Side-chain swaps in a nanobody against a DUF1844 protein

The target is a DUF1844 domain-containing protein from Planctomycetota.

Target sequence: MSETEATILSRLVDPETPTLSEEAARSILAMRFSADDEATMHVLLDKANAGTITPDEQEVADTYERIGHMLALMQSKARLSLKDSPSAA

Starting nanobody, numbered sequentially along the chain: QVQLQESGGGLVQAGGSLRLTCALSERVSRSNVFGWFRQPPGKEREFVASLFRPIGTTHYTDSVKGRFTISRDNAENTLYLQMNSLKTEDTAVYYCAADNSLGRLSEEDVLYWGQGTQVTVSS

Predicted complex (target, then binder):
């Protein structure tokens, strides 16, 4: 992921600001990649560990890294939002 | 300052179990790979286990395979190492670690280290 993309994603998600509702935060924490995407990432991880990843495969891995990082930013925001939620007043 | 904090170390008899816990800061929780290293007395620090955050794929060093389990609680932002069937050679300081690689966790590429927790396995 480029520096520009990372900076734009961080500003878009704004993970340090706990503004999500409890329901939204819990839904975001439950998000995960599909089984097909997990299988693809598993193959790419195996190739990276073996040093056999090709340039085209690296481009796919970079795409997964970018999307995974965006989800991680959203989940940080979700965790902070749950900590910031008033339980009862 | 502290981005990773280990706990759960202690003294245990051979054959026993311990669970190590690593509390992750929000910044560290966004890393691609989490893991554990250990430094036995008088030896260099060595890789123990890793977990690839996006899909939870795990890797282990051969000497702990089948006995140790790395896992993560995303809601609590916590990394674990469950250590079963402990042996005296498992005695070491255990370090929590995180990195942004897509591959395996390599000591020279680790971005964040914990302070370490002592595990002592008596015979």
């Amino acid at each position: 992921m480029s520096e520009t993309e990372a900076t734009i994603l961080s500003r878009l998600v704004d993970p340090e600001t706990p503004t999500l509702s409890e329901e939204a935060a819990r839904s975001i924490l439950a998000m995960r990649f599909s089984a097909d995407d997990e299988a693809t990432m598993h193959v790419l991880l195996d190739k990276a560990n073996a040093g056999t990843i090709t340039p085209d495969e690296q481009e796919v891995a970079d795409t997964y890294e970018r999307i995974g990082h965006m989800l991680a930013l959203m989940q940080s925001k979700a965790r902070l939002s749950l900590k910031d939620s008033p339980s009862a007043a | 300052q502290v981005q990773l904090q280990e706990s759960g170390g202690g003294l245990v008899q051979a054959g026993g179990s311990l669970r190590l816990t690593c509390a992750l800061s929000e910044r560290v929780s966004r890393s691609n790979v989490f893991g554990w290293f250990r430094q036995p007395p008088g030896k260099e620090r060595e890789f123990v286990a890793s977990l690839f955050r996006p899909i939870g794929t795990t890797h282990y060093t051969d000497s702990v395979k089948g006995r140790f389990t790395i896992s993560r609680d995303n809601a609590e932002n916590t990394l674990y190492l469950q250590m079963n069937s402990l042996k005296t050679e498992d005695t070491a300081v255990y370090y929590c670690a995180a990195d942004n690689s897509l591959g395996r966790l390599s000591e020279e590429d680790v971005l964040y280290w914990g302070q370490g927790t002592q595990v002592t396995v008596s015979s």

All structures and binding outcomes described here were computed, and none was measured.

Mutant 1. S29P/R53Y was made on the starting nanobody, the first template, or best design so far. Ser29 in CDR1 had hydrogen-bonded to target Arg79, and Arg53 in CDR2 to the backbone of target Gly68. The mutant underperformed badly in silico, and no reliable complex emerged. Proline lacks serine's hydroxyl and constrains the backbone, but either swap could have been responsible.

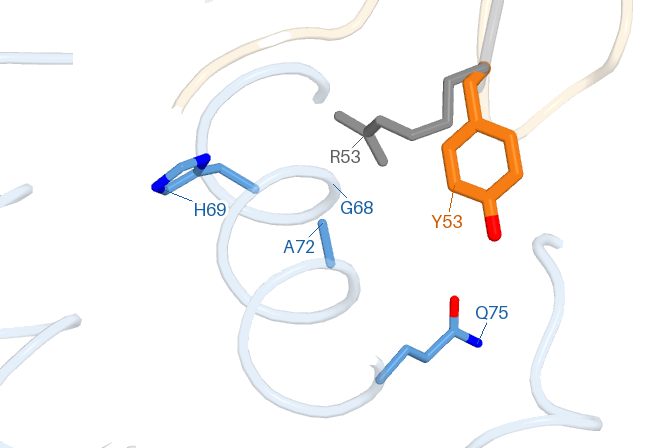
R53Y overlaid on the template's pose near target Gly68, His69, Ala72 and Gln75, with the old side chain gray, the new one orange and target residues blue. The close-ups each come from a single predicted structure, whose polar contacts are dashed; the text goes by what most predictions agree on, which may be fewer bonds.

Mutant 2. R53Y/L102K/R104I again replaced Arg53, along with two CDR3 residues: Leu102, which grazed target Leu45, Gln58 and Ala61, and Arg104, whose backbone bonded to target Asn49. Predicted to bind more tightly, it became the template. Lys102 formed salt bridges with target Asp62 and Glu65, Ile104 kept the backbone bond while resting against Asn49, and Tyr53 made only glancing contact. Charge pairing plausibly helped, though no swap was isolated. Tyrosine's acceptance here cast suspicion on the proline in mutant 1.

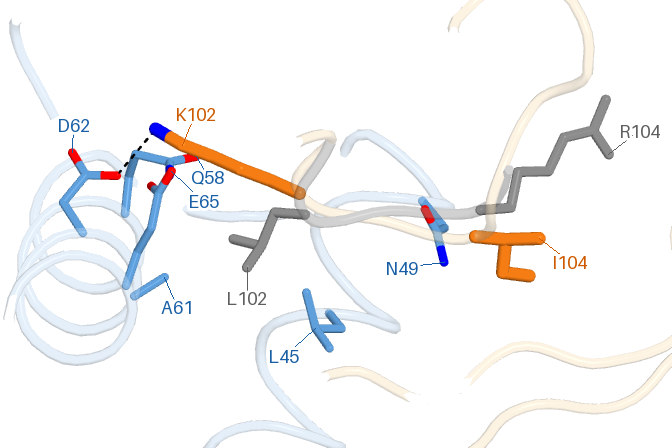
L102K and R104I with target Leu45, Asn49, Asp62 and Glu65.

Mutant 3. G56S/T57V altered CDR2, where Gly56 skimmed target Glu38, and Thr57 bonded to that residue's backbone and lay against target His42 and Leu45. The pair outperformed the template in silico and was carried forward. Ser56 remained peripheral, while Val57 gave up the hydrogen bond and added contact with target Met41. A methyl in place of a hydroxyl probably suited this largely nonpolar helix face.

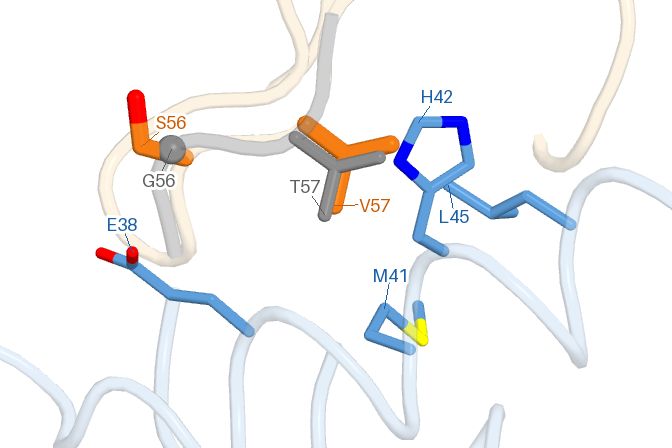
T57V and G56S with target Glu38, Met41, His42 and Leu45.

Mutant 4. S56G/V57I/K102V changed the peripheral Ser56, the Val57 seated on target Met41, His42 and Leu45, and the Lys102 paired with target Asp62 and Glu65. Predicted binding was much weaker, with no dependable pose. Loss of the positive charge or crowding by isoleucine could each have contributed.

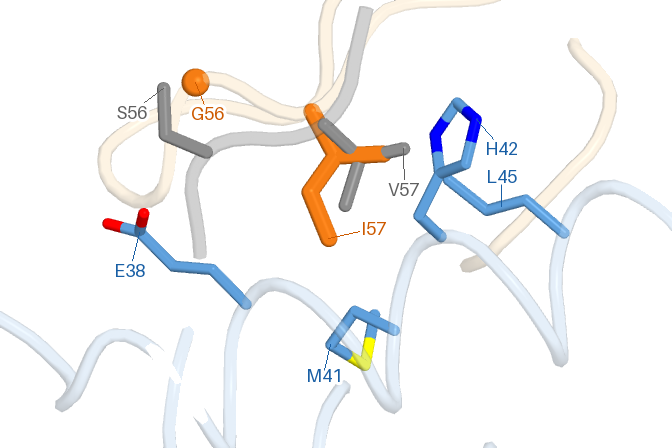
V57I and S56G with target Glu38, Met41, His42 and Leu45.

Mutant 5. F52I/V57T replaced two CDR2 residues that shared target Leu45, with Val57 also touching target Met41 and His42. The swaps were predicted to be very harmful. Both new residues still reached Leu45, but Thr57 missed Met41, the binder's Ile55 lost target Asp37 and Tyr64, and its His59 lost a hydrogen bond to target Asp46. The loop as a whole seemed less well seated.

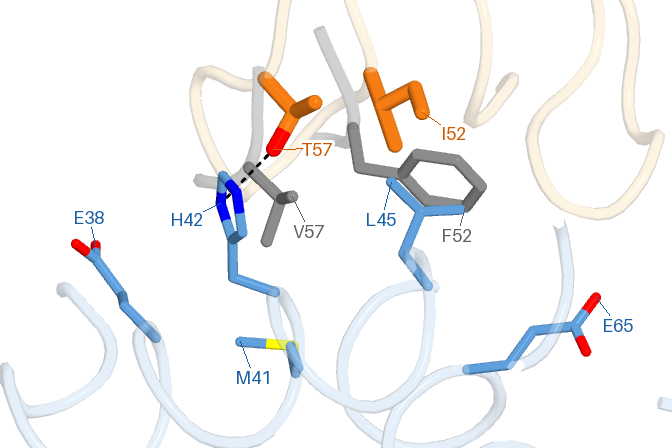
V57T and F52I with target Met41, His42, Leu45 and Glu65.

Mutant 6. F52I/P54N removed the Phe52 ring from target Leu45 and the Pro54 ring from target Phe33, Gly68 and Leu71. This mutant fell far below the template in silico and could not be placed with confidence. Asparagine is more polar and flexible than proline, possibly a poor match here, although F52I was shared with mutant 5 and might alone account for both results.

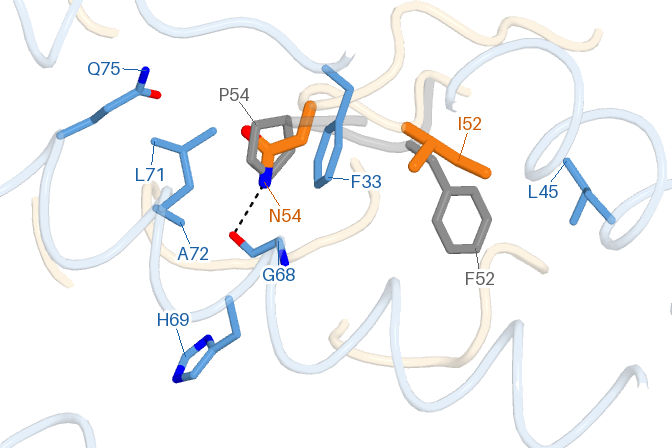
P54N and F52I with target Phe33, Leu45, Gly68 and Leu71.

Mutant 7. S29A/I104K exchanged Ser29, hydrogen-bonded to target Arg79, and Ile104, which leaned on target Asn49. The pair was predicted to be harmless but offered no gain, so the template stood. Ala29 only brushed Arg79, and Lys104 bonded to Asn49 through its backbone. The serine's bond thus appeared dispensable, and a backbone contact would explain why position 104 accepted dissimilar side chains.

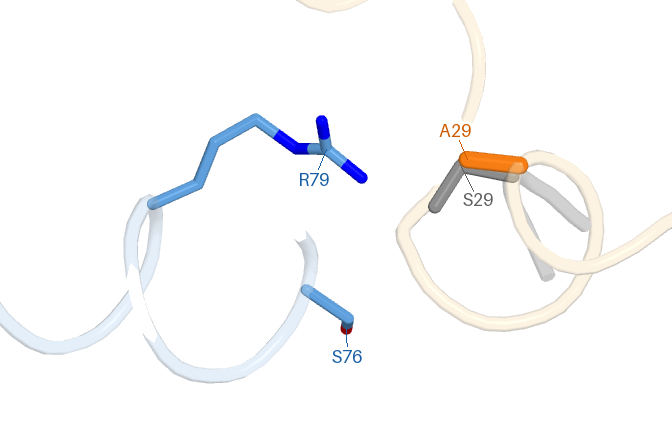
S29A with target Ser76 and Arg79.

Mutant 8. S29T/Y53Q altered the same serine beside target Arg79, together with Tyr53, which just reached target Gln75. It was predicted to bind far more weakly, and its pose was unresolved. Threonine's branch may have crowded CDR1, or the tyrosine may have helped shape CDR2; the contacts did not settle the matter.

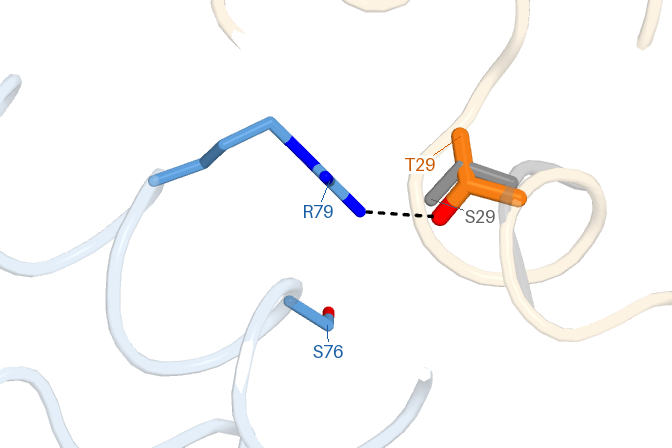
S29T with target Ser76 and Arg79.

Mutant 9. R30N/K102L neutralized two positive charges. Arg30 in CDR1 had lain along target Pro15 and Leu73, hydrogen-bonded to target Ser76 and paired with target Glu16, while Lys102 had engaged target Asp62 and Glu65. The mutant underperformed in silico. Asn30 merely grazed Ser76, and Leu102 turned to target Leu45. The new nonpolar contact apparently could not repay the lost salt bridges and arginine packing.

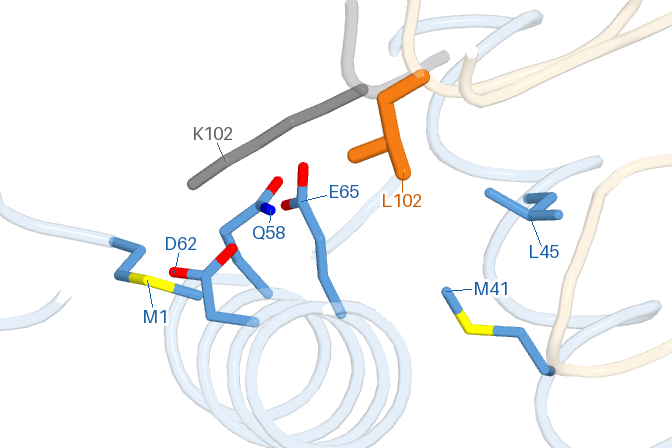
K102L with target Met41, Leu45, Asp62 and Glu65.

Mutant 10. R27K/T58K involved Arg27 in CDR1, which had no persistent target contact, and Thr58 in CDR2, at the fringe of target His42. The swaps were predicted to be helpful and entered the template. Neither lysine gained a contact, so the interface did not explain the improvement. An effect on loop conformation or overall charge was conceivable.

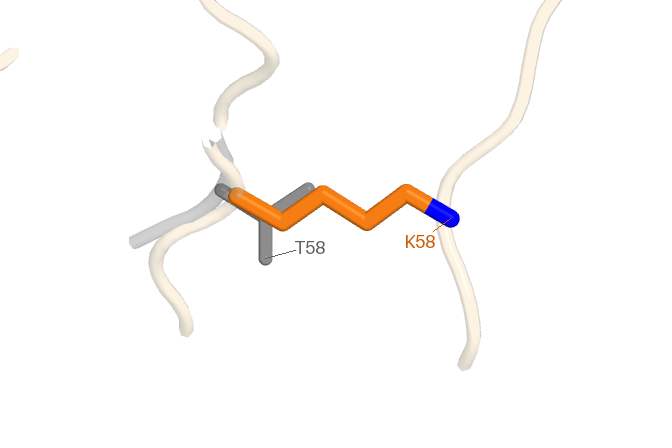
T58K, with no target residue near enough to be drawn.

Mutant 11. R30V/Y53D/P54K replaced Arg30 at target Pro15, Glu16, Leu73 and Ser76, Tyr53 near target Gln75, and Pro54 against target Gly68 and Leu71. In silico, it underperformed by a wide margin. Val30 met target His69, Ala72 and Leu73 but could form no salt bridge. Asp53 made a backbone bond to target Arg32, Lys54 lost Leu71, and the binder's Ile55 left target Phe33 and Asp37. Disturbances in both loops probably contributed.

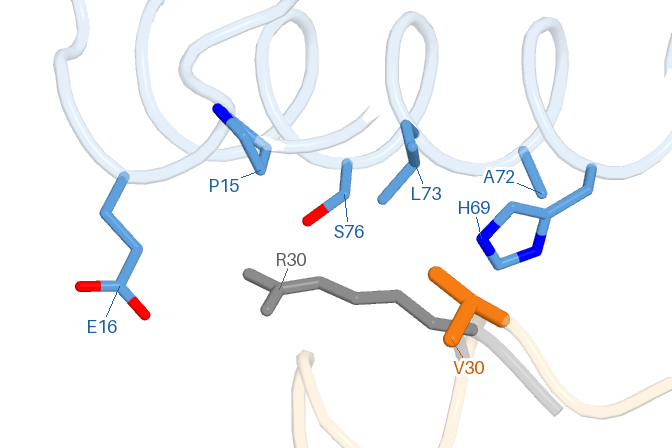
R30V with target Pro15, Glu16, His69, Ala72 and Leu73.

Mutant 12. Y53R/K102L restored two starting residues, removing Tyr53 from the edge of target Gln75 and Lys102 from its salt bridge with target Asp62. Much weaker binding was predicted, and no trustworthy pose was found. Because Ile104 stayed, the result suggested that the gain in mutant 2 owed something to the lysine, the tyrosine or both.

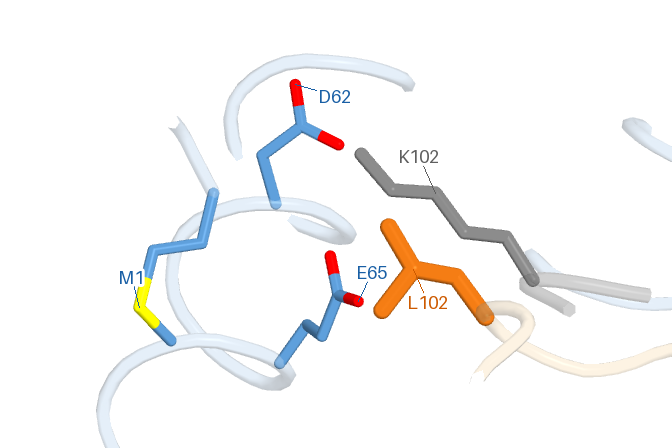
K102L overlaid on the template's pose near target Met1, Asp62 and Glu65.

Mutant 13. S29A/V57I took away the Ser29 bond to target Arg79 and enlarged Val57 against target Met41, His42 and Leu45. The combination was predicted to be strongly harmful. Ala29 scarcely met Arg79, and Ile57 retained the valine's partners. Since S29A had been tolerated in mutant 7, isoleucine was the likelier cause, perhaps through a tight fit, although its contacts revealed no defect.

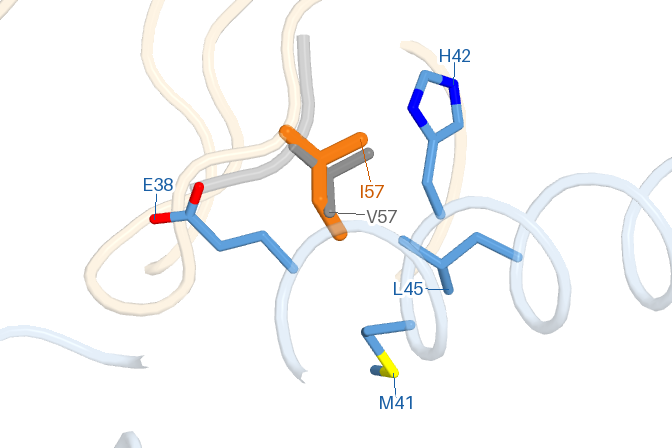
V57I with target Glu38, Met41, His42 and Leu45.

Mutant 14. R30M/S56L put nonpolar side chains in place of Arg30, the partner of target Glu16 and Ser76, and Ser56, on the margin of target Glu38. The mutant was predicted to bind much more weakly. Met30 settled against target Ala72 and Leu73 without either polar interaction, Leu56 gained nothing, and framework Asn74 lost a bond to target Arg79. A long chain alone seemed an inadequate substitute for arginine.

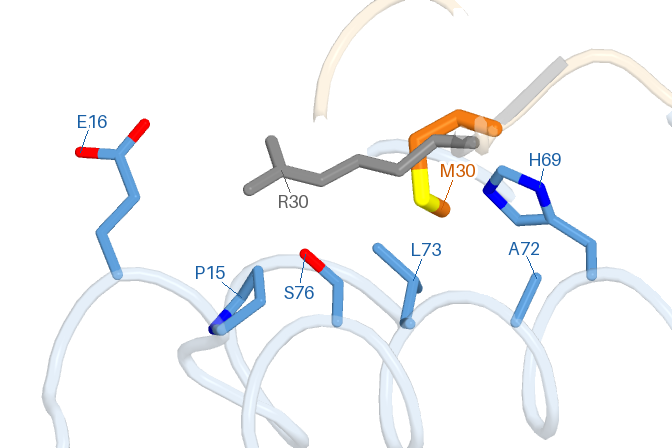
R30M with target Pro15, Glu16, Ala72, Leu73 and Ser76.

Mutant 15. S29Q/I55V lengthened Ser29 beside target Arg79 and shortened Ile55, which nestled among target Phe33, Asp37, Glu38, Met41 and Tyr64. It underperformed severely in silico. Gln29 still bonded to Arg79, but the binder's Glu26 lost its salt bridge to that residue and its bond to target Ser76. Val55 fell short of Asp37 and Tyr64. Glutamine may have displaced Glu26 while valine underfilled its pocket.

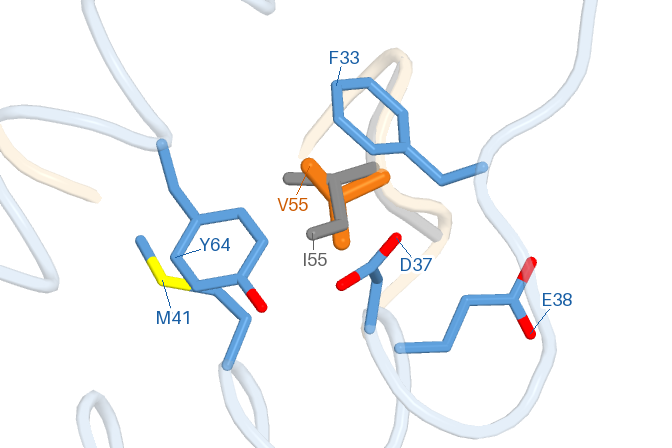
I55V with target Phe33, Asp37, Glu38, Met41 and Tyr64.

Mutant 16. R30K/G103P changed Arg30, which spanned target Pro15, Glu16, Leu73 and Ser76, and Gly103 in CDR3, lightly touching target Asn49. Predicted binding was weaker. Lys30 preserved the Glu16 salt bridge but none of the other contacts, and Pro103 reached target Leu45. Arginine's flat guanidinium group probably supplied more than charge, though the proline might also have carried a cost.

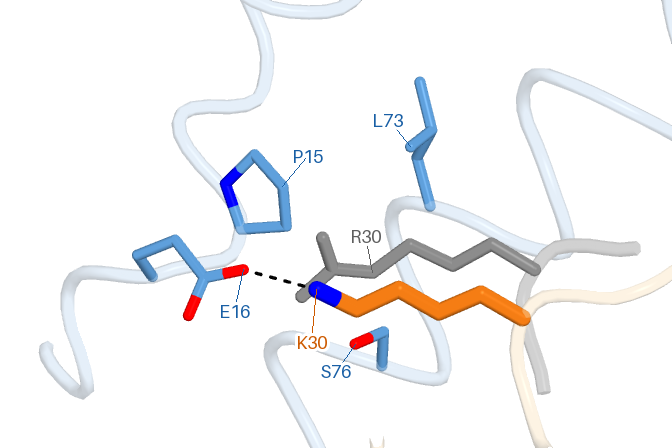
R30K with target Pro15, Glu16, Leu73 and Ser76.

Mutant 17. V57M/H59S replaced Val57, on target Met41, His42 and Leu45, and His59 in CDR2, hydrogen-bonded to target Asp46. These swaps were predicted to do considerable harm. Met57 lost Met41, Ser59 made no lasting contact, and the binder's Ile55 slipped from target Asp37 and Tyr64. Serine was presumably too short to reach Asp46, and flexible methionine may have seated the loop less well than compact valine.

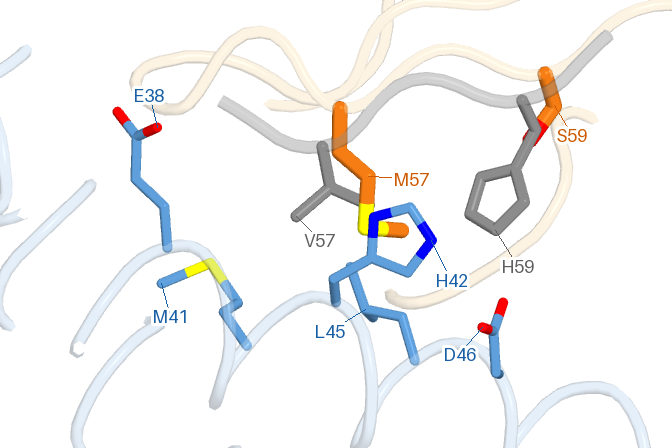
V57M and H59S with target Met41, His42, Leu45 and Asp46.

Mutant 18. E26Y/R30Q/K102N removed the charges of Glu26, Arg30 and Lys102, paired respectively with target Arg79, Glu16 and Asp62. Glu26 had also touched target Ser76 and Leu80. The mutant trailed the template by far in silico. Tyr26 bonded to the backbone of target Pro15 and lay against Glu16 and Leu80, Gln30 made only faint contacts, and Asn102 rested on target Glu65. These neutral contacts apparently failed to replace the salt bridges.

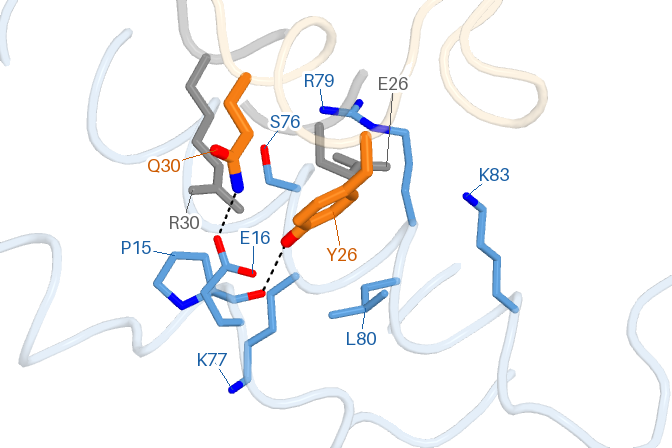
E26Y and R30Q with target Pro15, Glu16, Ser76, Arg79 and Leu80.

The best design overall was mutant 10, carrying R27K/R53Y/G56S/T57V/T58K/L102K/R104I. It far outperformed the starting nanobody in silico and had a confidently predicted interface.

Final sequence: QVQLQESGGGLVQAGGSLRLTCALSEKVSRSNVFGWFRQPPGKEREFVASLFYPISVKHYTDSVKGRFTISRDNAENTLYLQMNSLKTEDTAVYYCAADNSKGILSEEDVLYWGQGTQVTVSS

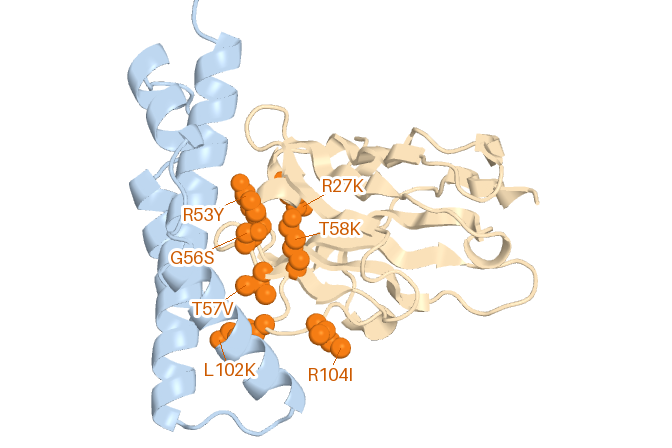
The final complex, with the target pale blue, the binder pale orange and side chains that differ from the start as orange spheres.

For this target, the predictions favored complementary charges flanking a closely fitted nonpolar CDR2, although every swap was judged in combination. The preferred charges were binder Glu26 against target Arg79, binder Arg30 against target Glu16, and binder Lys102 by target Asp62 and Glu65. In CDR2, they favored aromatic Phe52 and compact Val57 on target Met41 and Leu45, Pro54 on target Gly68 and Leu71, Ile55 reaching target Phe33 and Tyr64, and His59 bonding to target Asp46. Binder Asn32 and Asn74 added hydrogen bonds but were never varied.

Binder position 104 appeared permissive, position 29 did best with serine or alanine, and Tyr53 was retained despite little direct contact. The predictions argued against neutralizing the salt bridges, replacing Arg30 even with lysine, shrinking Phe52 or Ile55, and enlarging Val57.